The target was an HNH nuclease domain-containing protein from Bacillales.

Target sequence: MTKTLQKRYKGCKAKLYKIQDMVFVPIHAQRHKTNLCFSQDICNYTADGRTKIHDNLKAINKNVLSSVMKRFIPYRTIEYNDNRISRFIAQYGKCAVTGIELGKSDWHCHHKKPYHLSRDDSYSNLIVLHESVHRLLHLKDAGKIKILVDVLQLNNKQIGKVNELRKQCNNYTI

Starting nanobody, numbered sequentially along the chain: EVQLVESGGGVVQPGGSLRLSCVASRIDFSKRTFAWYRQTPGNQRDWLATISRSGDTLYADSVKGRFTVSRDNAKNTVYLQMNSLRPEDTALYYCRDFRSPYWGQGTLVTVSS

Structure prediction before any mutation:
Amino acid sequence: MTKTLQKRYKGCKAKLYKIQDMVFVPIHAQRHKTNLCFSQDICNYTADGRTKIHDNLKAINKNVLSSVMKRFIPYRTIEYNDNRISRFIAQYGKCAVTGIELGKSDWHCHHKKPYHLSRDDSYSNLIVLHESVHRLLHLKDAGKIKILVDVLQLNNKQIGKVNELRKQCNNYTI
Amino acid sequence: EVQLVESGGGVVQPGGSLRLSCVASRIDFSKRTFAWYRQTPGNQRDWLATISRSGDTLYADSVKGRFTVSRDNAKNTVYLQMNSLRPEDTALYYCRDFRSPYWGQGTLVTVSS
Repeated sequence: MTKTLQKRYKGCKAKLYKIQDMVFVPIHAQRHKTNLCFSQDICNYTADGRTKIHDNLKAINKNVLSSVMKRFIPYRTIEYNDNRISRFIAQYGKCAVTGIELGKSDWHCHHKKPYHLSRDDSYSNLIVLHESVHRLLHLKDAGKIKILVDVLQLNNKQIGKVNELRKQCNNYTI
Repeated sequence: EVQLVESGGGVVQPGGSLRLSCVASRIDFSKRTFAWYRQTPGNQRDWLATISRSGDTLYADSVKGRFTVSRDNAKNTVYLQMNSLRPEDTALYYCRDFRSPYWGQGTLVTVSS
């Protein structure tokens, strides 16, 4: 969220970047370490990284992006909150399985390995999914699964992606 | 380009019923999947029900057995029949083309004595 970013980086001397009315913090302005400026491939310290940030941001609806940037989830870590934003941008504001364009509130930032087992908020363990795909990961009723697969119009490749995610959270394949 | 207009909201007493309508335009209605959501102040929108283009339905556990989604392809309209209404059903209700990120203005349902 914008207020969270401002509070987090209050007093920082590093140059803040603005793109399309969004404020971005250079990686070197983060207190101790690794950068997490949206993904390992999106980094404002390199020319390639700056270009990738710009390209991804152009592809995303500005109103939706603003909503995502402003939302802070208080019961989650700072790492989770930053990686949630980074994952959304890296996925072009689209579901990782279906490619469905995401709105303000129709998606989840999902832990591939369940948080209660892994406590892993790293970028690699997070994935942004349309809410119906997220629901499909946890469904066990075969009838509901069949309907939701049809509703989502999943092809075999997408079903394969769903099954990988279901296996990671200890659910049977569909 | 898609336009969805929700209507049918109003004030109703607990235990009462309402039928919401959602008229869609500028789309090939018969080939689209629609969903209903609701939102209370300060909260995210909650998914309630989905109806596929073939008429298959799914419901959130919170409304299963009380709400029924249906569609009339001749009228380009999706309905939400809400029965046994409770005060916690008070919300702004939205319909949505399942694959579109855009939202309409919604229709307000108030359940109070």

All structures and binding effects here are computed and would need confirming by experiment.

## Step 1: S52V+F98G+R99F+P101H

The binder bearing S52V+F98G+R99F+P101H was predicted to stick far worse than the running best, then the starting design. In its CDR3 loop, Phe98 had rested against target His130, Ser132, Val151 and Leu152, Arg99 against target Ile100, and Pro101 against target Glu101. Binder Ser52 had only grazed the surface. The variant had no reliable pose. Glycine at 98 removed a well-placed ring, a plausible cost, but four simultaneous swaps left the blame unassigned.

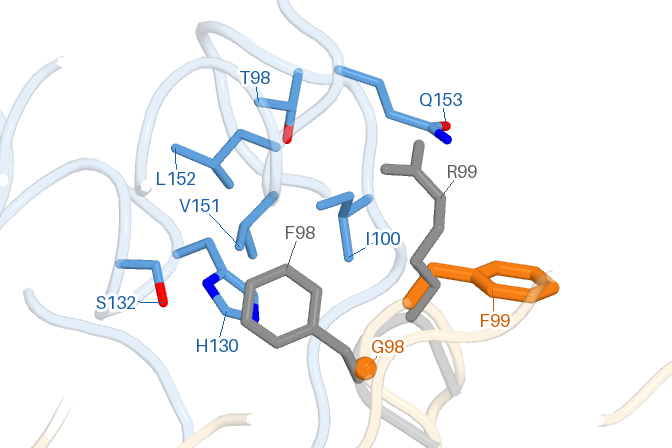
R99F and F98G laid onto the earlier pose near target Ile100, His130 and Val151, with old side chains gray, new ones orange and target residues blue. Each close-up shows one of several predicted models, with close polar atoms joined by dashes; the text follows the consensus of the predictions, so the two can differ.

## Step 2: L58F

With L58F, predicted affinity fell sharply relative to the running best. Binder Leu58, in CDR2, had nestled against Lys144, Ile147 and Leu148 on a target helix, whereas the variant could not be placed with confidence. Phenylalanine is also hydrophobic, so the likely problem was shape: a larger, rigid ring where leucine fitted.

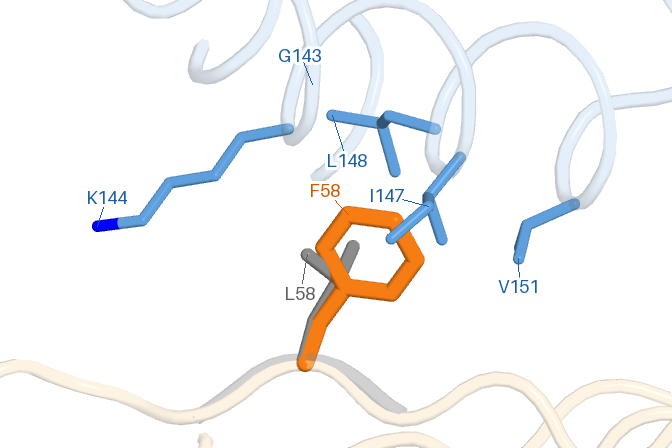
L58F laid onto the earlier pose beside target Lys144, Ile147 and Leu148.

## Step 3: T33I+R53H+P101Y+Y102N

Carrying T33I+R53H+P101Y+Y102N, the binder formed a far weaker modelled interaction than the running best. Binder Thr33, Arg53 and Pro101 had touched target Val151, Gln153 and Glu101 respectively, while binder Tyr102 had no lasting contact. No convincing complex emerged. Added bulk at 33 or 101 may have crowded the interface, although none of the swaps was tested separately.

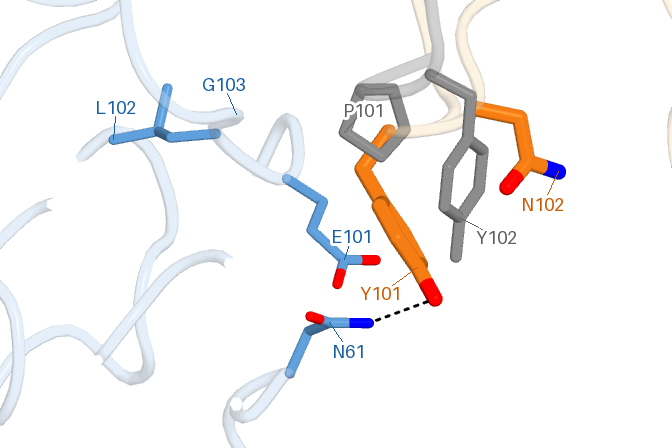
P101Y and Y102N near target Asn61, Glu101, Leu102 and Gly103.

## Step 4: R96D

The binder bearing R96D was expected to hold the target far less well than the running best. Its Arg96, in CDR3, had formed a salt bridge with Asp106 in a target loop. The swap would put two negative charges together, and that repulsion probably explains why no dependable pose remained.

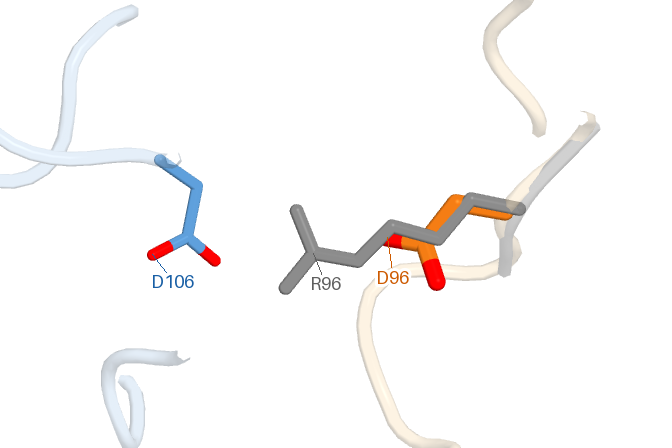
R96D laid onto the earlier pose beside target Asp106.

## Step 5: R99Q

With R99Q, computed affinity dropped far below that of the running best. Binder Arg99 had leaned on target Ile100, and the glutamine variant had no well-defined placement. The arginine had made no salt bridge, so the contacts did not readily explain a loss this large.

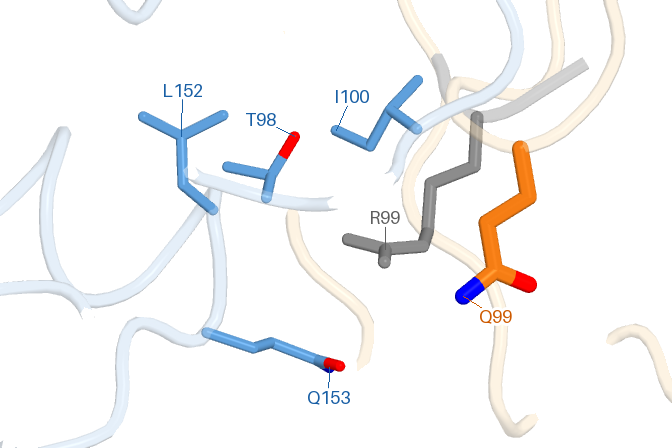
R99Q near target Thr98, Ile100, Leu152 and Gln153.

## Step 6: T57E

Carrying T57E, the binder formed a predicted interaction that roughly matched that of the running best. Threonine and glutamate alike only brushed target Ile147, suggesting that this CDR2 position was peripheral enough to accept a charge. The swap was not kept.

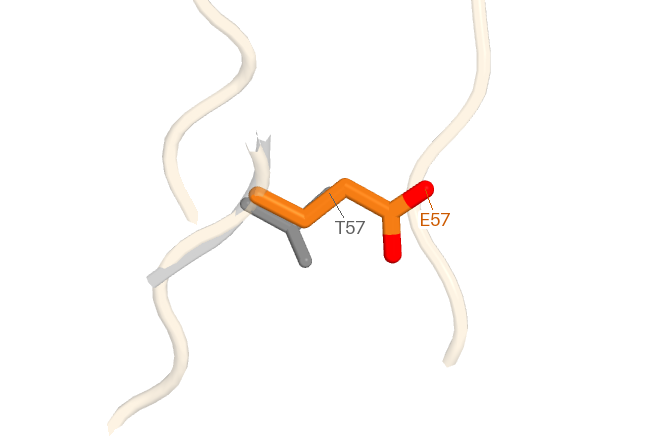
T57E on the binder, with no target residue close enough to draw.

## Step 7: S54G+P101A

The binder bearing S54G+P101A was predicted to stick worse than the running best. Its Ser54 had skimmed target Asp150, and its Pro101 had sat against target Glu101. The new pose was uncertain. Both swaps give the backbone more freedom, so looser loops may have contributed.

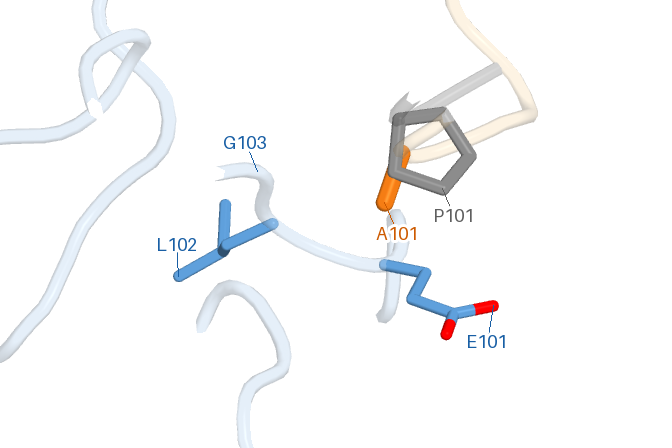
P101A near target Glu101, Leu102 and Gly103.

## Step 8: S54R+R96Y

With S54R+R96Y, predicted affinity increased relative to the running best, and both swaps were carried forward. Where serine had hardly reached target Asp150, binder Arg54 formed a salt bridge with it. Binder Tyr96 gave up the salt bridge to target Asp106 but stayed against that residue, hydrogen bonding to it and to target His130. Binder Arg45 also gained contact with target Ser105.

Arginine has the length and charge to engage a carboxylate beyond the reach of serine, and a tyrosine hydroxyl can both donate and accept hydrogen bonds. Either swap could have driven the gain, but a positive charge at 96 was evidently dispensable in this pairing.

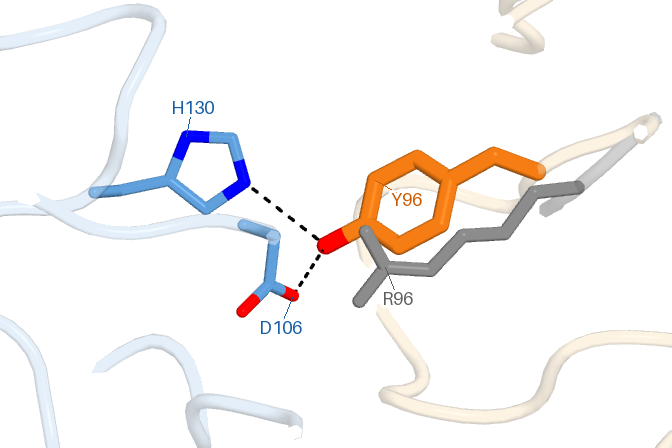
R96Y beside target Asp106 and His130.

## Step 9: L58G+P101Y

Carrying L58G+P101Y, the binder formed a much weaker computed interaction than the new running best. Glycine removed the side chain that had covered target Lys144, Ile147 and Leu148, while tyrosine replaced the compact proline next to target Glu101. There was no trustworthy pose to inspect. Lost hydrophobic contact would fit the sensitivity of position 58 in step 2, though P101Y may also have hurt.

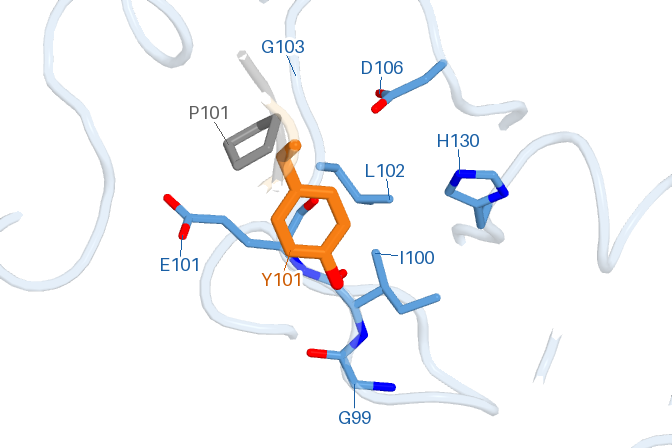
P101Y laid onto the earlier pose near target Ile100, Glu101, Asp106 and His130.

## Step 10: R53S

The binder bearing R53S was modelled as sticking far worse than the running best. By this stage its Arg53 both touched target Gln153 and formed a salt bridge with target Asp150. Short, neutral serine would struggle to do either, and the variant found no secure position. Neighbouring binder Arg54 apparently could not compensate.

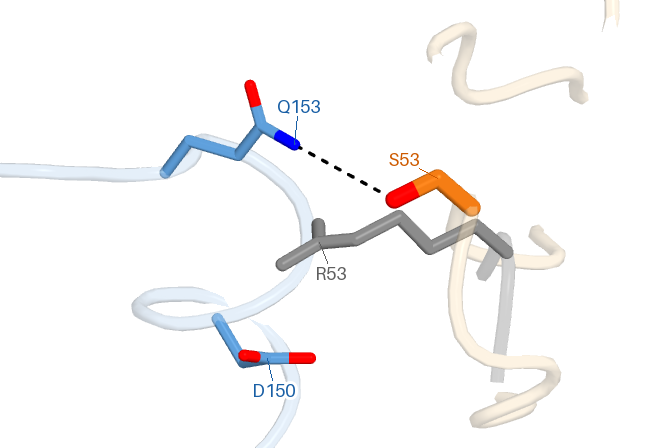
R53S near target Asp150 and Gln153.

## Step 11: T50S+S52Y+L58E+F98L

With T50S+S52Y+L58E+F98L, expected affinity decreased steeply relative to the running best. Binder Thr50 and Phe98 had both pressed on target Val151, with binder Ser52 at its edge and binder Leu58 further along the same helix. The variant's placement was unresolved. A glutamate facing target Ile147 and Leu148 looked unfavorable, but any of the swaps could have disturbed this largely nonpolar patch.

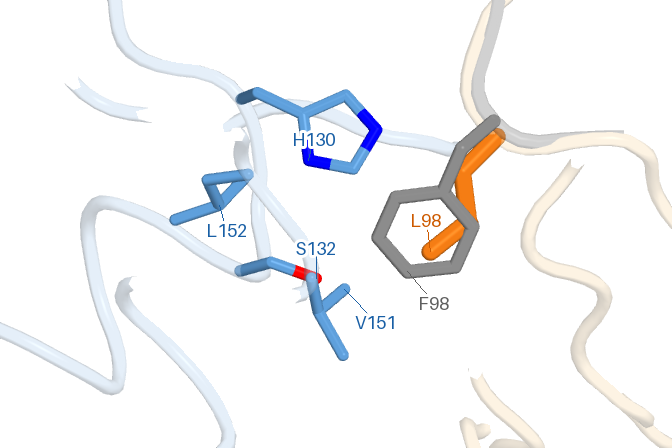
F98L laid onto the earlier pose among target His130, Ser132, Val151 and Leu152.

## Step 12: F98T

Carrying F98T, the binder formed a far weaker predicted interaction than the running best. The ring of binder Phe98 had spanned from target His130 and Ser132 to Val151 and Leu152, and with threonine no reliable pose survived. This swap isolated position 98 and suggested that a small, branched side chain could not fill the space of a flat ring.

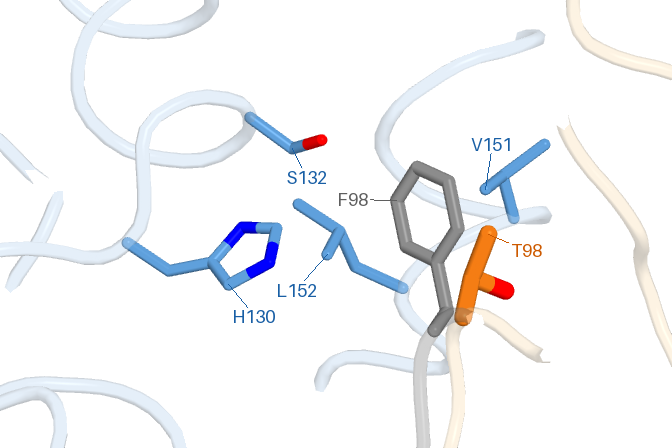
F98T among target His130, Ser132, Val151 and Leu152.

## Step 13: T33S

The binder bearing T33S was predicted to stick far better than the running best, and took its place. Binder Ser33, in CDR1, lay against target Val151 just as threonine had. The differences appeared elsewhere: binder Tyr96 settled against target His130, binder Asp56 was no longer close to the like charge of target Asp150, and binder Phe98 lost contact with target Ser132.

Removing one methyl group may have let the binder seat itself more comfortably, easing the repulsion between the aspartates. The contact at position 33 itself did not explain so large a gain.

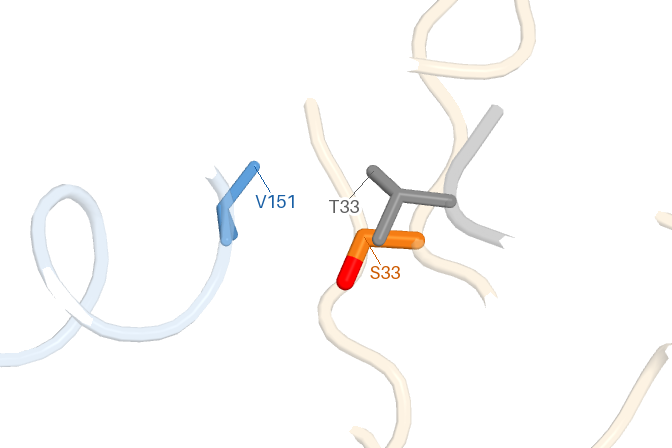
T33S beside target Val151.

## Step 14: F98H

With F98H, computed affinity roughly matched that of the running best, and the swap was not kept at this step. Binder Phe98 had touched target His130, Val151 and Leu152, whereas histidine retained only Val151. Set beside the threonine result, this suggested that a flat ring on Val151 was enough, even a smaller and more polar one.

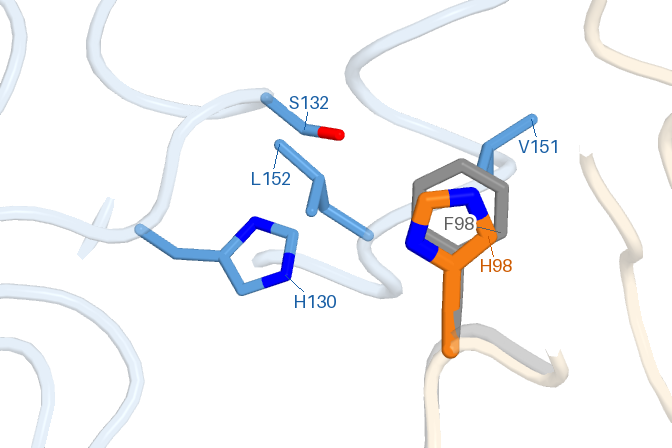
F98H near target His130, Ser132, Val151 and Leu152.

## Step 15: S33M+R54H+D56Y+Y96Q

Carrying S33M+R54H+D56Y+Y96Q, the binder formed a far weaker modelled interaction than the running best. The swaps replaced binder Ser33 on target Val151, Arg54 on target Asp150, Asp56 on target Ile147 and Tyr96 on target His130, leaving no credible pose. Methionine added bulk where trimming had helped, and mostly neutral histidine is a poor salt-bridge partner. Both were plausible causes, but neither was isolated.

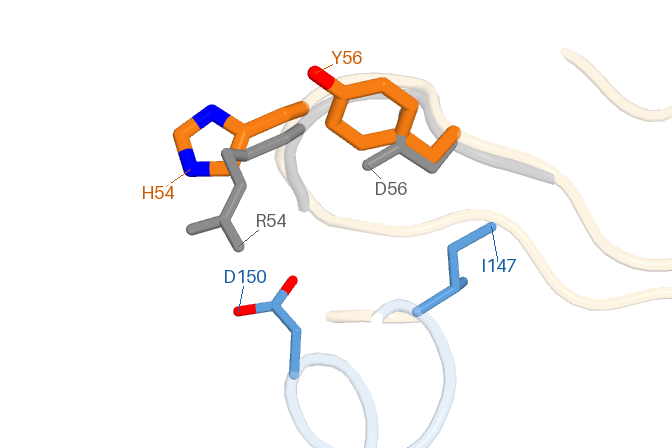
D56Y and R54H laid onto the earlier pose near target Ile147 and Asp150.

## Step 16: F34M+F98H+R99N+Y102A

The binder bearing F34M+F98H+R99N+Y102A was expected to stick better than the running best, and all four swaps were carried forward. Binder Arg99 had by now only grazed target Gln153, whereas Asn99 hydrogen bonded to the backbone of target Val151. Binder His98 again kept just the Val151 contact, and binder positions 34 and 102 made no persistent contact before or after.

In the binder's framework, Gln39 gained a hydrogen bond to target Ser105, while Gln44 came against that serine and hydrogen bonded to the backbone of target Trp107. Binder Pro101 left target Glu101. Since F98H alone had changed little, the asparagine's short amide was an attractive explanation, but the other swaps could have reshaped the loops indirectly. Glutamine had fared badly at 99 in an earlier background, so side-chain length or context probably mattered.

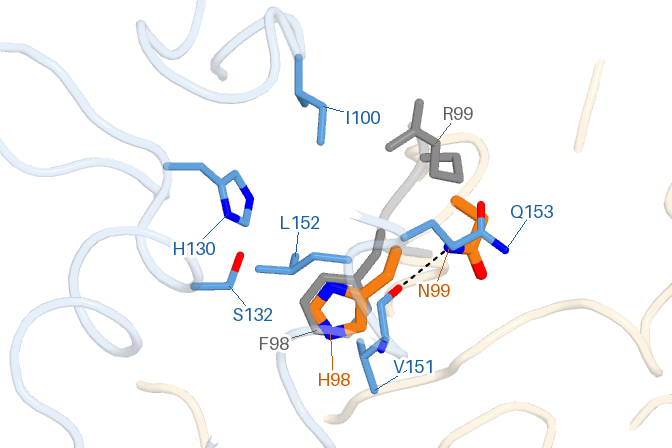
F98H and R99N near target Ile100, His130, Val151 and Gln153.

## Step 17: R54Q

With R54Q, predicted affinity stayed about level with the running best. Binder Gln54 made a hydrogen bond to target Asp150 in place of the salt bridge, suggesting that reach and a hydrogen-bond donor mattered more here than charge. Arg54 was retained.

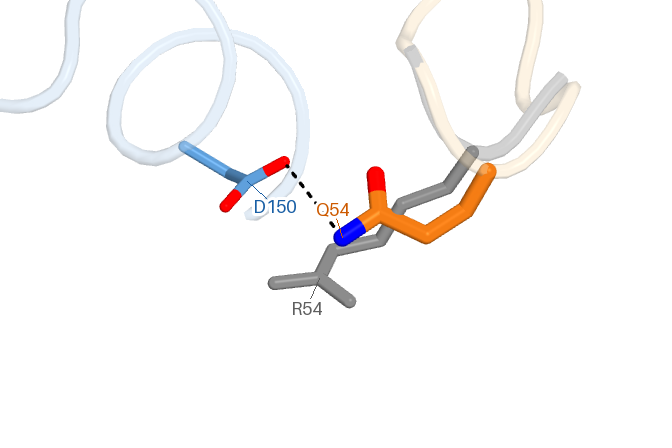
R54Q beside target Asp150.

## The overall best

The best design carried T33S+F34M+S54R+R96Y+F98H+R99N+Y102A. It was predicted to bind far better than the start, with a confidently modelled interface.

Its sequence: EVQLVESGGGVVQPGGSLRLSCVASRIDFSKRSMAWYRQTPGNQRDWLATISRRGDTLYADSVKGRFTVSRDNAKNTVYLQMNSLRPEDTALYYCYDHNSPAWGQGTLVTVSS

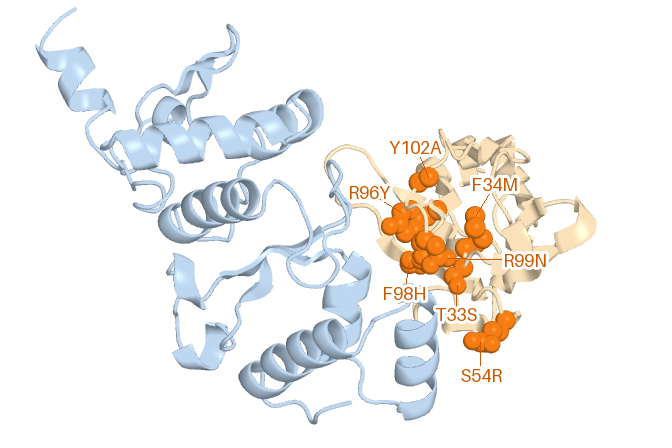
The whole final complex, with the target pale blue, the binder pale orange and side chains that differ from the start as orange spheres.

## What this target wants

The predictions favored a close fit along the target helix running from Lys144 to Leu152. Binder Leu58 covered one end, while a small Ser33, Thr50 and a flat ring at 98, either phenylalanine or histidine, surrounded target Val151. Target Asp150 was best met by binder Arg53 together with a long hydrogen-bond donor at 54, either arginine or glutamine.

Binder Tyr96 on target His130 and binder Asn99 on the backbone of target Val151 were also favored, though each arrived with other swaps. The binder's framework, never varied, supplied further contacts: Tyr37 and Trp47 met target Glu131 and Arg135, while binder Gln39, Gln44, Arg45 and Trp103 held the target stretch from Ser105 to Trp107.

On the binder, single swaps argued against phenylalanine at 58, aspartate at 96, serine at 53, threonine at 98 and glutamine at 99. Combined swaps also cast doubt, less firmly, on adding bulk at 33 and on replacing Pro101.